# Substitutions in a minibinder against a Chlamydiota tRNA-uridine aminocarboxypropyltransferase

The target is tRNA-uridine aminocarboxypropyltransferase from Chlamydiota.

Target sequence: MPSFPPTIILRHRKENLKKCSLRGLEERDDMLFFRYPIPDFGDIDFNKYVLLSLDGEELSEKDGDKGVVLIDGTWRYAQKMVENTTEFRDIPRRRLPEGYTTAYPRCQTECPDPEAGLASVEALYVAYSILGRDTTGILDNYHWKKAFLKKNAALLLGSGLA

Starting binder sequence: NLPLRMSPKEEKFYSPFLALVKRKLKKASGGKRARILKRARRKAKVFLQLVRDDQEEEYRRRHQ

Computed backbone of the complex, before any changes:
Amino acid sequence: MPSFPPTIILRHRKENLKKCSLRGLEERDDMLFFRYPIPDFGDIDFNKYVLLSLDGEELSEKDGDKGVVLIDGTWRYAQKMVENTTEFRDIPRRRLPEGYTTAYPRCQTECPDPEAGLASVEALYVAYSILGRDTTGILDNYHWKKAFLKKNAALLLGSGLA
Amino acid sequence: NLPLRMSPKEEKFYSPFLALVKRKLKKASGGKRARILKRARRKAKVFLQLVRDDQEEEYRRRHQ
């Protein structure tokens, strides 16, 4: 029985499914996928959640009992998705600690930003690791799993030990 | 300690992690110790397998 609320993933309707790093996770009992712009969250209690963001207080083990909201989209779309999703406006924002490096290859024509953050699945994995949660299965469909774990081994080994 | 057997190369790779776990256990008692050990074992399982898989790939590449 998970001791935390299920992860909420808000996916942009126009996301390219071939490039979606969260592919295959839709069937997990601990994750709920919703589509922007008109998500139907039902009776979810967002007071039990933190929102993964590029800003805000650093995510830490203090958030261990909180659910995580993840925006699955590019930075440009993610900002608009949060602004236009009323339920997310009051959720405390949490950023991941510095130092994690993406393993997702960026093409030169579509990946000009050297400050591009982690892929969605990488961010999710890091968040679970920091929160002391079981990360089993999260990277199973991620082509760059081994590269990501190798690049970030020192930080991932040290995270979430309580 | 971790239940996994490790080669000398693996032990060198994981020495900083093992030192961290020891430091955390020194400050912890009761349920917190069990939690630290459980989480440490899960991490060790993941990353030890990663190192072993990488070593096997290198061996096969050299002996094609």

Every structure here is predicted, and every binding outcome is inferred from those predictions rather than measured.

## Phe13→Asp

What happens when Phe13, in the binder's first helix, becomes aspartate? Predicted stability is about the same. The ring only grazes target Ala153 and the aspartate finds no steady partner, so there seems little to lose. The starting design remains the baseline, the best design so far against which each variant is compared.

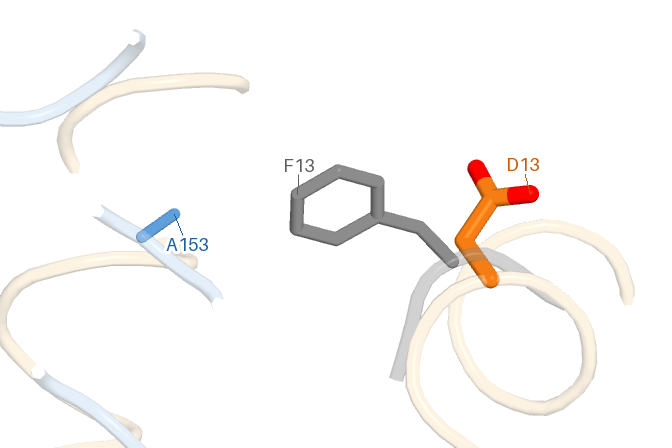
Phe13→Asp, with the old side chain in gray, the new one in orange and target Ala153 in blue. Only one of the repeated predictions is pictured each time, with dashes for its possible hydrogen bonds; the text goes by what most predictions agree on, which may be fewer bonds.

## Phe13→Asp, Arg23→Glu and Lys27→Gly

What if Arg23→Glu and Lys27→Gly join Phe13→Asp in the first helix? Together they are predicted to stabilize the complex, and all three enter the baseline.

None of the new residues holds a steady target contact. Elsewhere, binder Arg39 gains a hydrogen bond to the backbone of target Gly132, binder Lys43 settles against target Leu156, and binder Leu50 leaves target Lys150. Since Phe13→Asp alone is neutral, the gain appears to need at least one of the other substitutions, but we cannot say which.

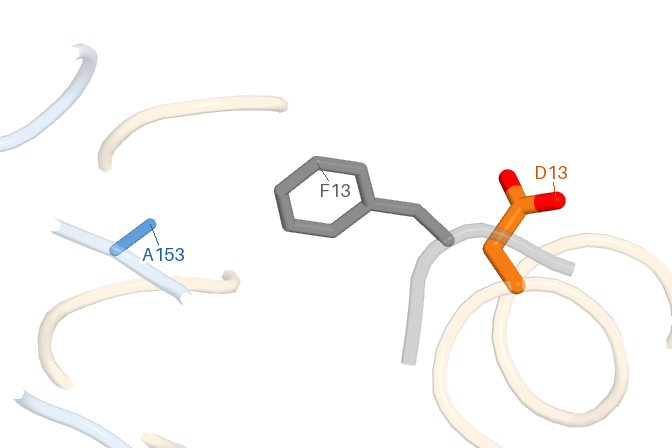
Phe13→Asp in the triple variant, shown with target Ala153.

## Tyr14→Phe

How does removing a hydroxyl from the first helix, with Tyr14→Phe, play out? It is predicted to stabilize the complex, and Phe14 is carried forward. Both rings rest against target Leu157, so the contacts alone do not explain the gain. A wholly nonpolar ring may simply suit that leucine better.

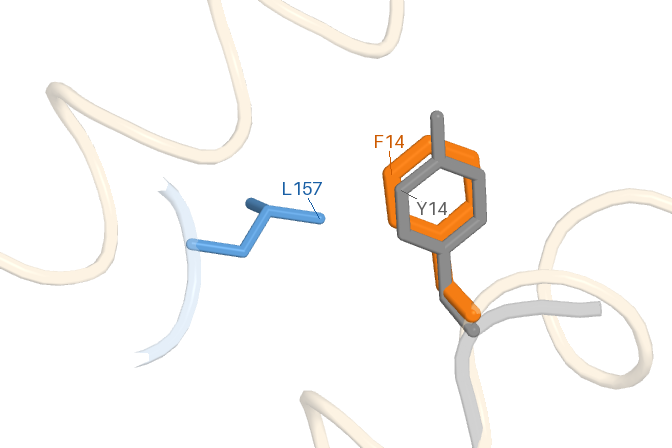
Tyr14→Phe beside target Leu157.

## Leu50→Thr

What does Leu50→Thr do in the second helix? The substitution is predicted to destabilize the complex. In the baseline, leucine reaches target Lys146, Leu149 and Lys150, whereas threonine keeps only Leu149. Lysines have long hydrocarbon stems beneath their charged tips, and a short, polar threonine probably covers these poorly.

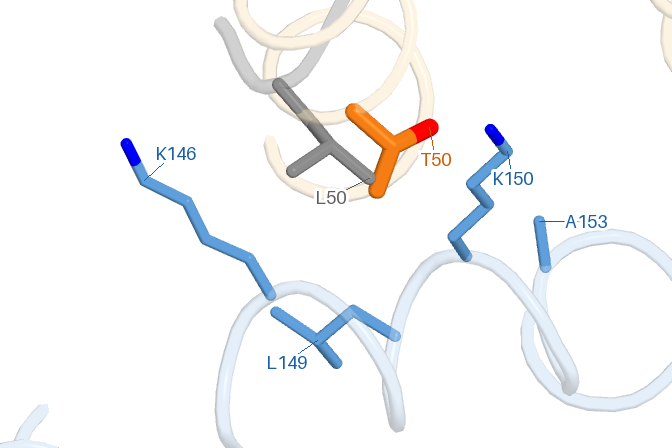
Leu50→Thr with target Lys146, Leu149, Lys150 and Ala153.

## Arg42→Glu

What follows from reversing a charge in the second helix with Arg42→Glu? The reversal is predicted to destabilize the complex. Arginine lies against target Asp134, and glutamate puts a negative charge near that acid, making repulsion a likely cause. Binder Arg39 also loses contact with target Leu161, and binder Lys43 stops packing against target Leu156.

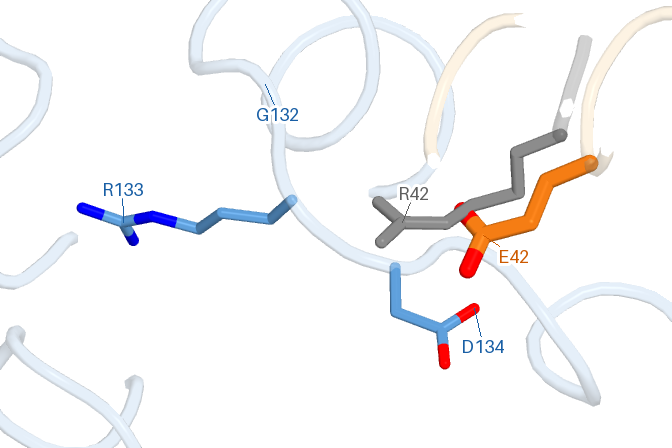
Arg42→Glu with target Gly132, Arg133 and Asp134.

## Asp54→Gln

How much does the charge removed by Asp54→Gln, in the second helix, matter? The modelled complex is about as stable as before, and Asp54 stays. Aspartate forms salt bridges with target Lys146 and Lys150, while glutamine merely leans on Lys150. Salt bridges often yield little net benefit when water competes for the charges, which may be the case here.

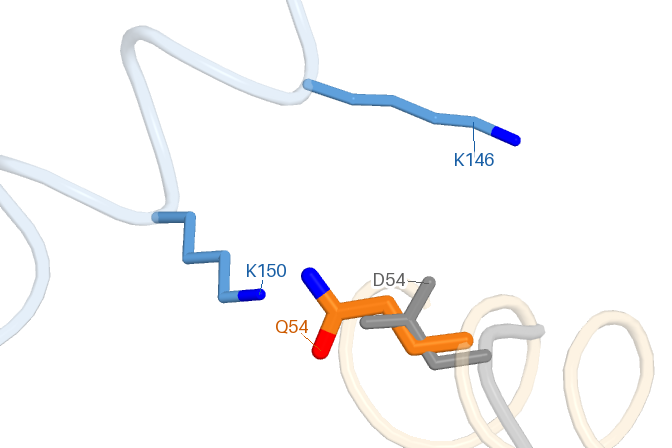
Asp54→Gln with target Lys146 and Lys150.

## Phe17→Tyr

What if Phe17→Tyr adds a hydroxyl to the first helix? That addition is predicted to destabilize the complex greatly. Phe17 sits against target Leu157, but the variant cannot be placed reliably on the target, so its contacts are unknown. One plausible reading is that this nonpolar spot offers the hydroxyl neither room nor a partner.

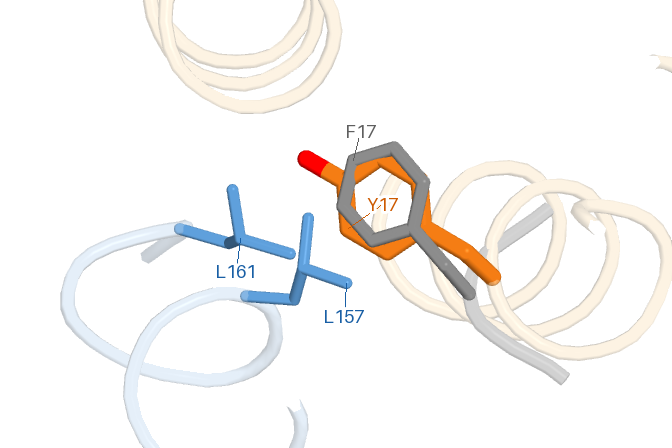
Phe17→Tyr with target Leu157 and Leu161.

## Phe47→Leu

How does one hydrophobic side chain compare with another when Phe47→Leu alters the second helix? Leucine is predicted to destabilize the complex severely. The ring spans Leu149, Ala153, Leu156 and Leu157 along a target helix, and without it no dependable binding arrangement emerges. The smaller, branched leucine probably cannot cover the same surface.

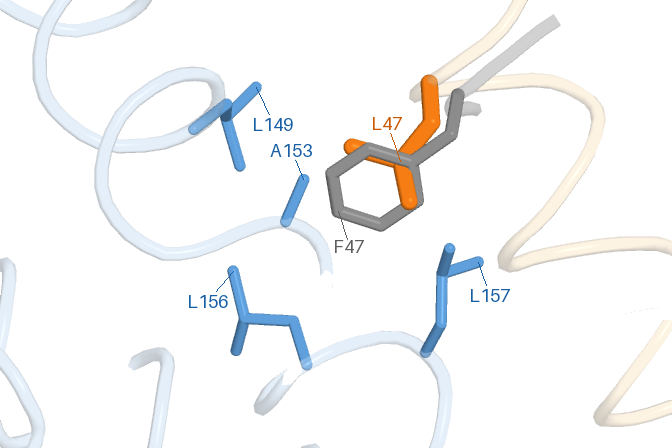
Phe47→Leu with target Leu149, Ala153, Leu156 and Leu157.

## Arg42→Lys, Phe47→Met and Leu50→Arg

What comes of combining Arg42→Lys, Phe47→Met and Leu50→Arg along the second helix? The set is predicted to destabilize the complex by a wide margin.

In the baseline, Arg42 meets target Asp134, Phe47 covers the nonpolar face of the target helix, and Leu50 meets target Lys146, Leu149 and Lys150. The variant's placement is too uncertain to read contacts from. Losing the ring could hurt, as could bringing arginine near those lysines, but the effects cannot be separated.

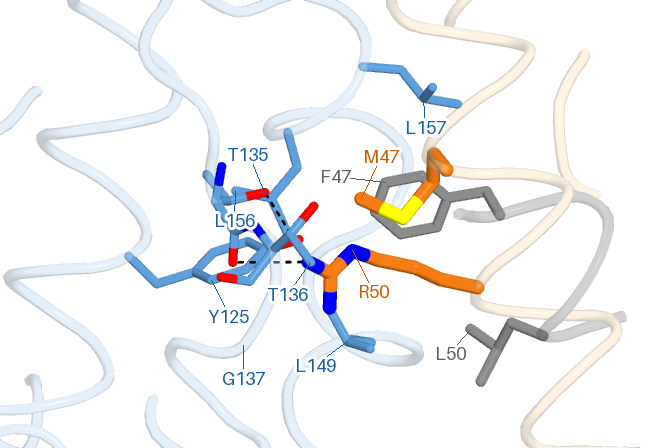
Phe47→Met and Leu50→Arg, with target residues including Tyr125, Leu149, Leu156 and Leu157.

## Leu48→Phe

What does a larger side chain do in the second helix, with Leu48→Phe? It is predicted to stabilize the complex, and this variant becomes the baseline.

Neither residue at position 48 touches the target steadily. Elsewhere, binder Lys24 gains a hydrogen bond to the backbone of target Ala162, and binder Asp54 gains packing against target Lys150. Binder Lys43 loses its packing with target Leu156, and binder Phe47 leaves target Leu149 and Leu156. These mixed shifts give no clear explanation, though the new ring may adjust how the binder's helices sit together.

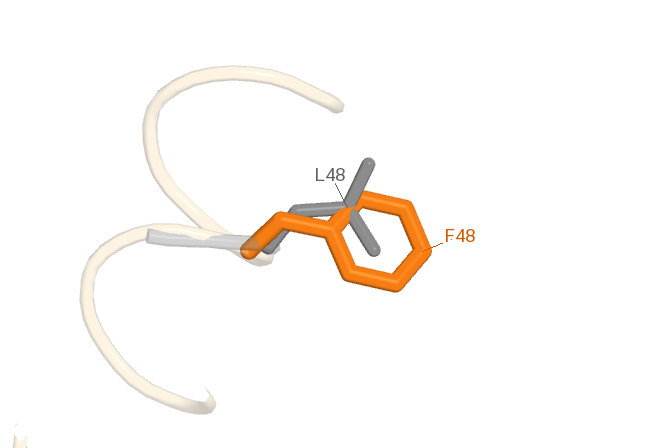
Leu48→Phe, with no target residue near enough to be drawn.

## Lys43→Arg

Does it matter which positive residue occupies this second-helix position? Lys43→Arg is predicted to destabilize the complex.

Lysine hydrogen-bonds to target Ser129 and Ser159 and to the backbone of Leu156 and Ser159, while lying against Leu157 and Leu161. Arginine keeps much of this and adds a bond to the Leu157 backbone, but it trades the Ser129 side chain for that residue's backbone and loses Leu161. Binder Leu20 also parts from target Gly158. The broader arginine tip seems to fit less well despite its hydrogen bonds.

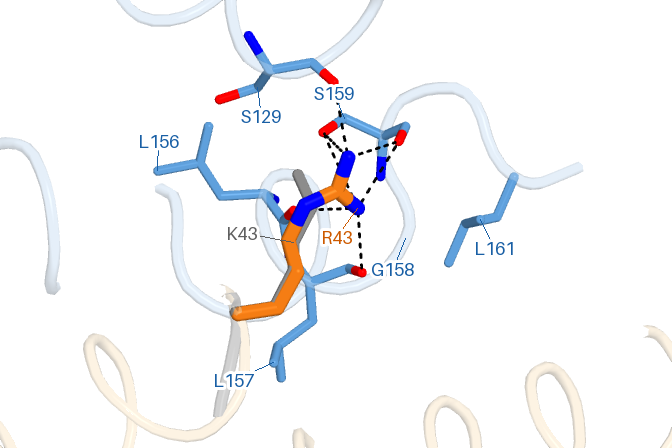
Lys43→Arg among target Ser129, Leu156, Leu157, Gly158, Ser159 and Leu161.

## Glu57→Gln

What changes when Glu57→Gln neutralizes an acid in the second helix? Predicted stability hardly moves, and the baseline keeps Glu57. The salt bridge to target Lys146 becomes a hydrogen bond, and binder Arg42 gains a hydrogen bond to the backbone of target Gly132. A neutral polar partner apparently serves this lysine about as well.

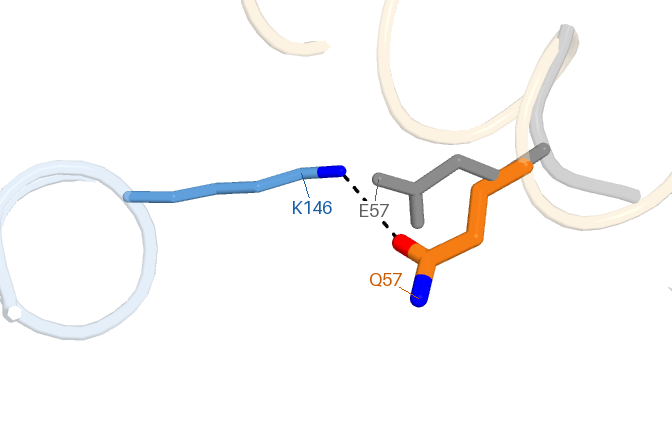
Glu57→Gln with target Lys146.

## Phe17→Thr

How does the first helix respond to Phe17→Thr? Threonine is predicted to destabilize the complex sharply. In the current baseline, Phe17 touches target Leu157 and Leu161, while the variant has no trustworthy position on the target. Tyrosine and threonine differ widely in size yet fare similarly, which suggests a need for a side chain both large and nonpolar.

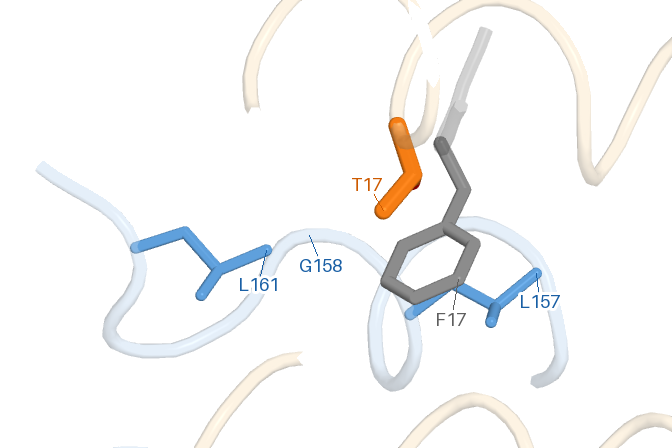
Phe17→Thr with target Leu157, Gly158 and Leu161.

## Phe17→Leu, Arg42→Gln and Phe47→Tyr

Suppose both helices change through Phe17→Leu, Arg42→Gln and Phe47→Tyr: what then? This combination is predicted to destabilize the complex greatly.

Leu17 keeps target Leu157 but loses Leu161, Gln42 only brushes target Asp134, and Tyr47 retains target Ala153 and Leu157. Binder Lys24 loses its bond to target Ala162, although binder Leu50 picks up target Lys146. Thinner packing and a hydroxyl near nonpolar surface could both contribute, but no single substitution can be blamed.

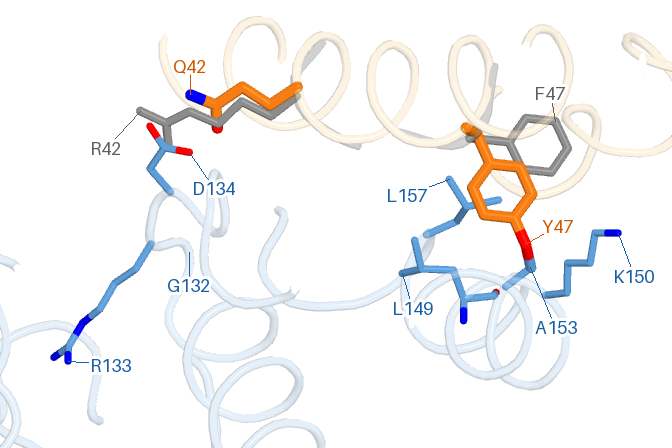
Phe47→Tyr and Arg42→Gln, with target residues including Asp134, Leu149, Ala153 and Leu157.

## Leu50→Glu

What does an acid do in the second helix, with Leu50→Glu? It is predicted to destabilize the complex severely. Leucine lies against target Leu149 and Lys150, and the variant yields no reliable bound structure. Although the nearby lysines might attract glutamate, this result and the threonine variant both suggest that nonpolar packing matters more here.

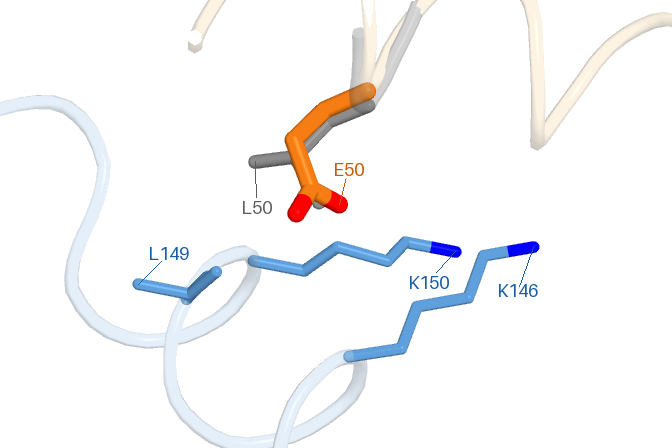
Leu50→Glu with target Lys146, Leu149 and Lys150, the variant superimposed on the baseline's pose.

## Phe17→Met, Leu20→Ala and Ala40→Lys

How do Phe17→Met and Leu20→Ala in the first helix fare alongside Ala40→Lys in the second? Jointly they are predicted to destabilize the complex strongly.

The original residues gather around target Leu161, Ala40 only lightly, with Phe17 also reaching target Leu157 and Leu20 reaching target Gly158. How the variant would sit is unresolved. Shrinking this nonpolar cover while adding a charge may disrupt it, though each substitution's share is unknown.

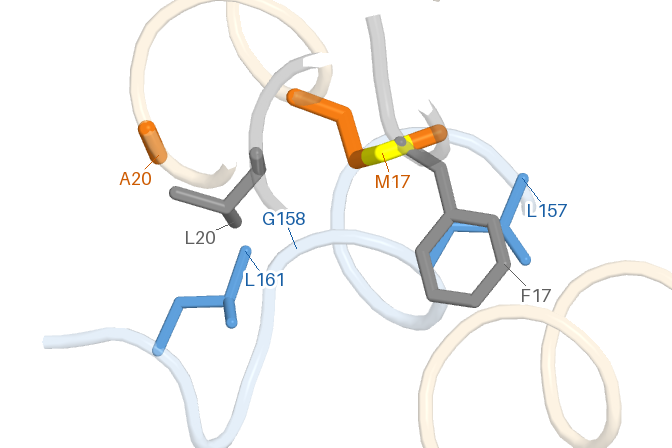
Phe17→Met and Leu20→Ala with target Leu157, Gly158 and Leu161.

## Phe14→Ala

What happens when Phe14→Ala trims a first-helix side chain to a methyl group? The trimming is predicted to destabilize the complex greatly. Alanine no longer reaches target Leu157. Binder Leu50 also loses target Lys150, and binder Arg35 replaces Lys24 in bonding to the backbone of target Ala162. Taken with the tyrosine comparison, this suggests that position 14 benefits from both bulk and nonpolar character.

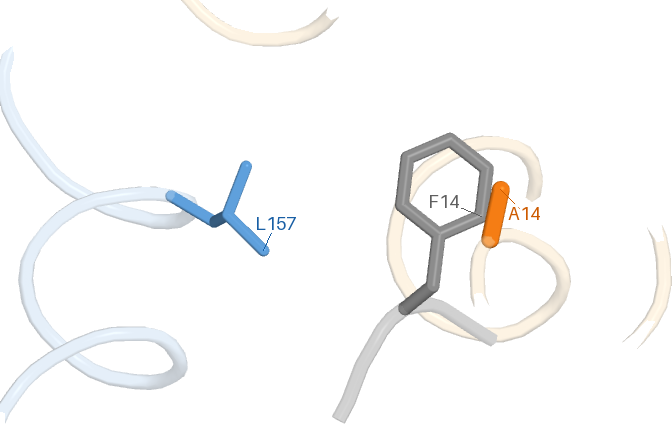
Phe14→Ala with target Leu157.

## Asp13→Ser, Ala40→Met and Lys43→Arg

What results from pairing Asp13→Ser in the first helix with Ala40→Met and Lys43→Arg in the second? The trio is predicted to destabilize the complex by a large margin.

Ser13 touches target Ala154, as Asp13 now does, and Met40 lacks even alanine's light contact with target Leu161. Arg43 still hydrogen-bonds to target Ser129 and Ser159 but again loses Leu161. Among other shifts, binder Leu20 leaves target Gly158 and binder Asp54 loses its salt bridge to target Lys146. Lys43→Arg alone costs less, so the other substitutions probably add to the loss.

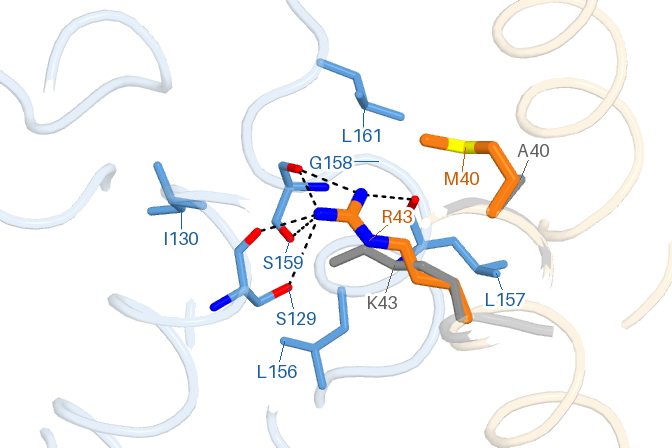
Lys43→Arg and Ala40→Met, with target residues including Ser129, Leu157, Ser159 and Leu161.

## Ala19→Glu

What does a new charge in the first helix do, with Ala19→Glu? It is predicted to leave stability essentially unchanged, so Ala19 stays. Neither side chain contacts the target steadily, which probably explains the tolerance. Binder Arg42 gains a hydrogen bond to the backbone of target Gly132 without evident benefit.

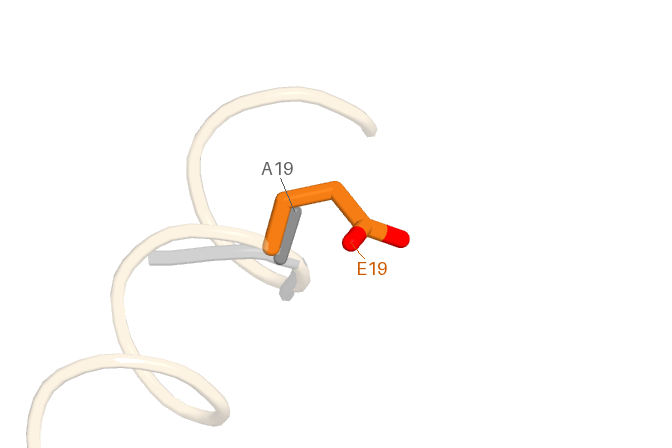
Ala19→Glu, with no target residue close enough to appear.

## What this target wants from a binder

The best design overall carries Phe13→Asp, Tyr14→Phe, Arg23→Glu, Lys27→Gly and Leu48→Phe. Together these are predicted to stabilize the complex greatly relative to the start, and the interface is modelled with confidence.

Final binder sequence: NLPLRMSPKEEKDFSPFLALVKEKLKGASGGKRARILKRARRKAKVFFQLVRDDQEEEYRRRHQ

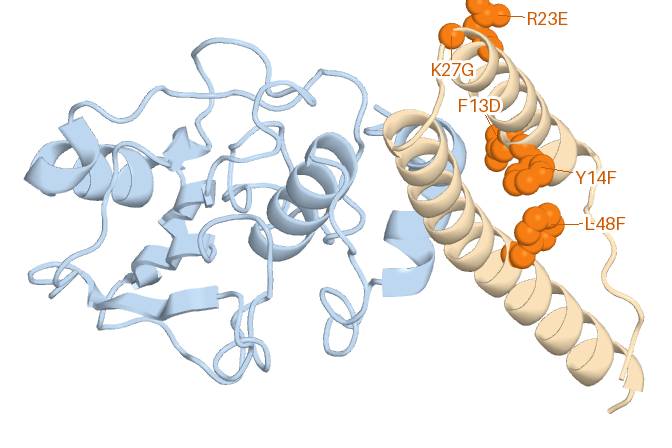
The whole final complex, with the target in pale blue, the binder in pale orange and the side chains that differ from the start as orange spheres.

The predictions favor a nonpolar cover over target Leu149, Ala153, Leu157 and Leu161. Phenylalanines at binder positions 14, 17 and 47 converge on Leu157, flanked by binder Leu20 and Leu50. They also favor lysine over arginine at binder position 43, where it links target Ser129, Ser159 and the nearby backbone.

Around this center, the models prefer arginine to an acid at binder position 42, facing target Asp134. Binder Asp54 and Glu57 meet the target's lysines, and each accepts glutamine on its own. Binder Lys24 and Arg39 bond to target backbone, but their importance is untested. Positions without direct contact can matter too, as the predicted gain with Phe48 shows.

The predictions argue against shrinking the central rings, adding a hydroxyl to Phe14 or Phe17, and making position 50 polar or acidic. Above all, they favor keeping broad, nonpolar side chains against the target's leucines.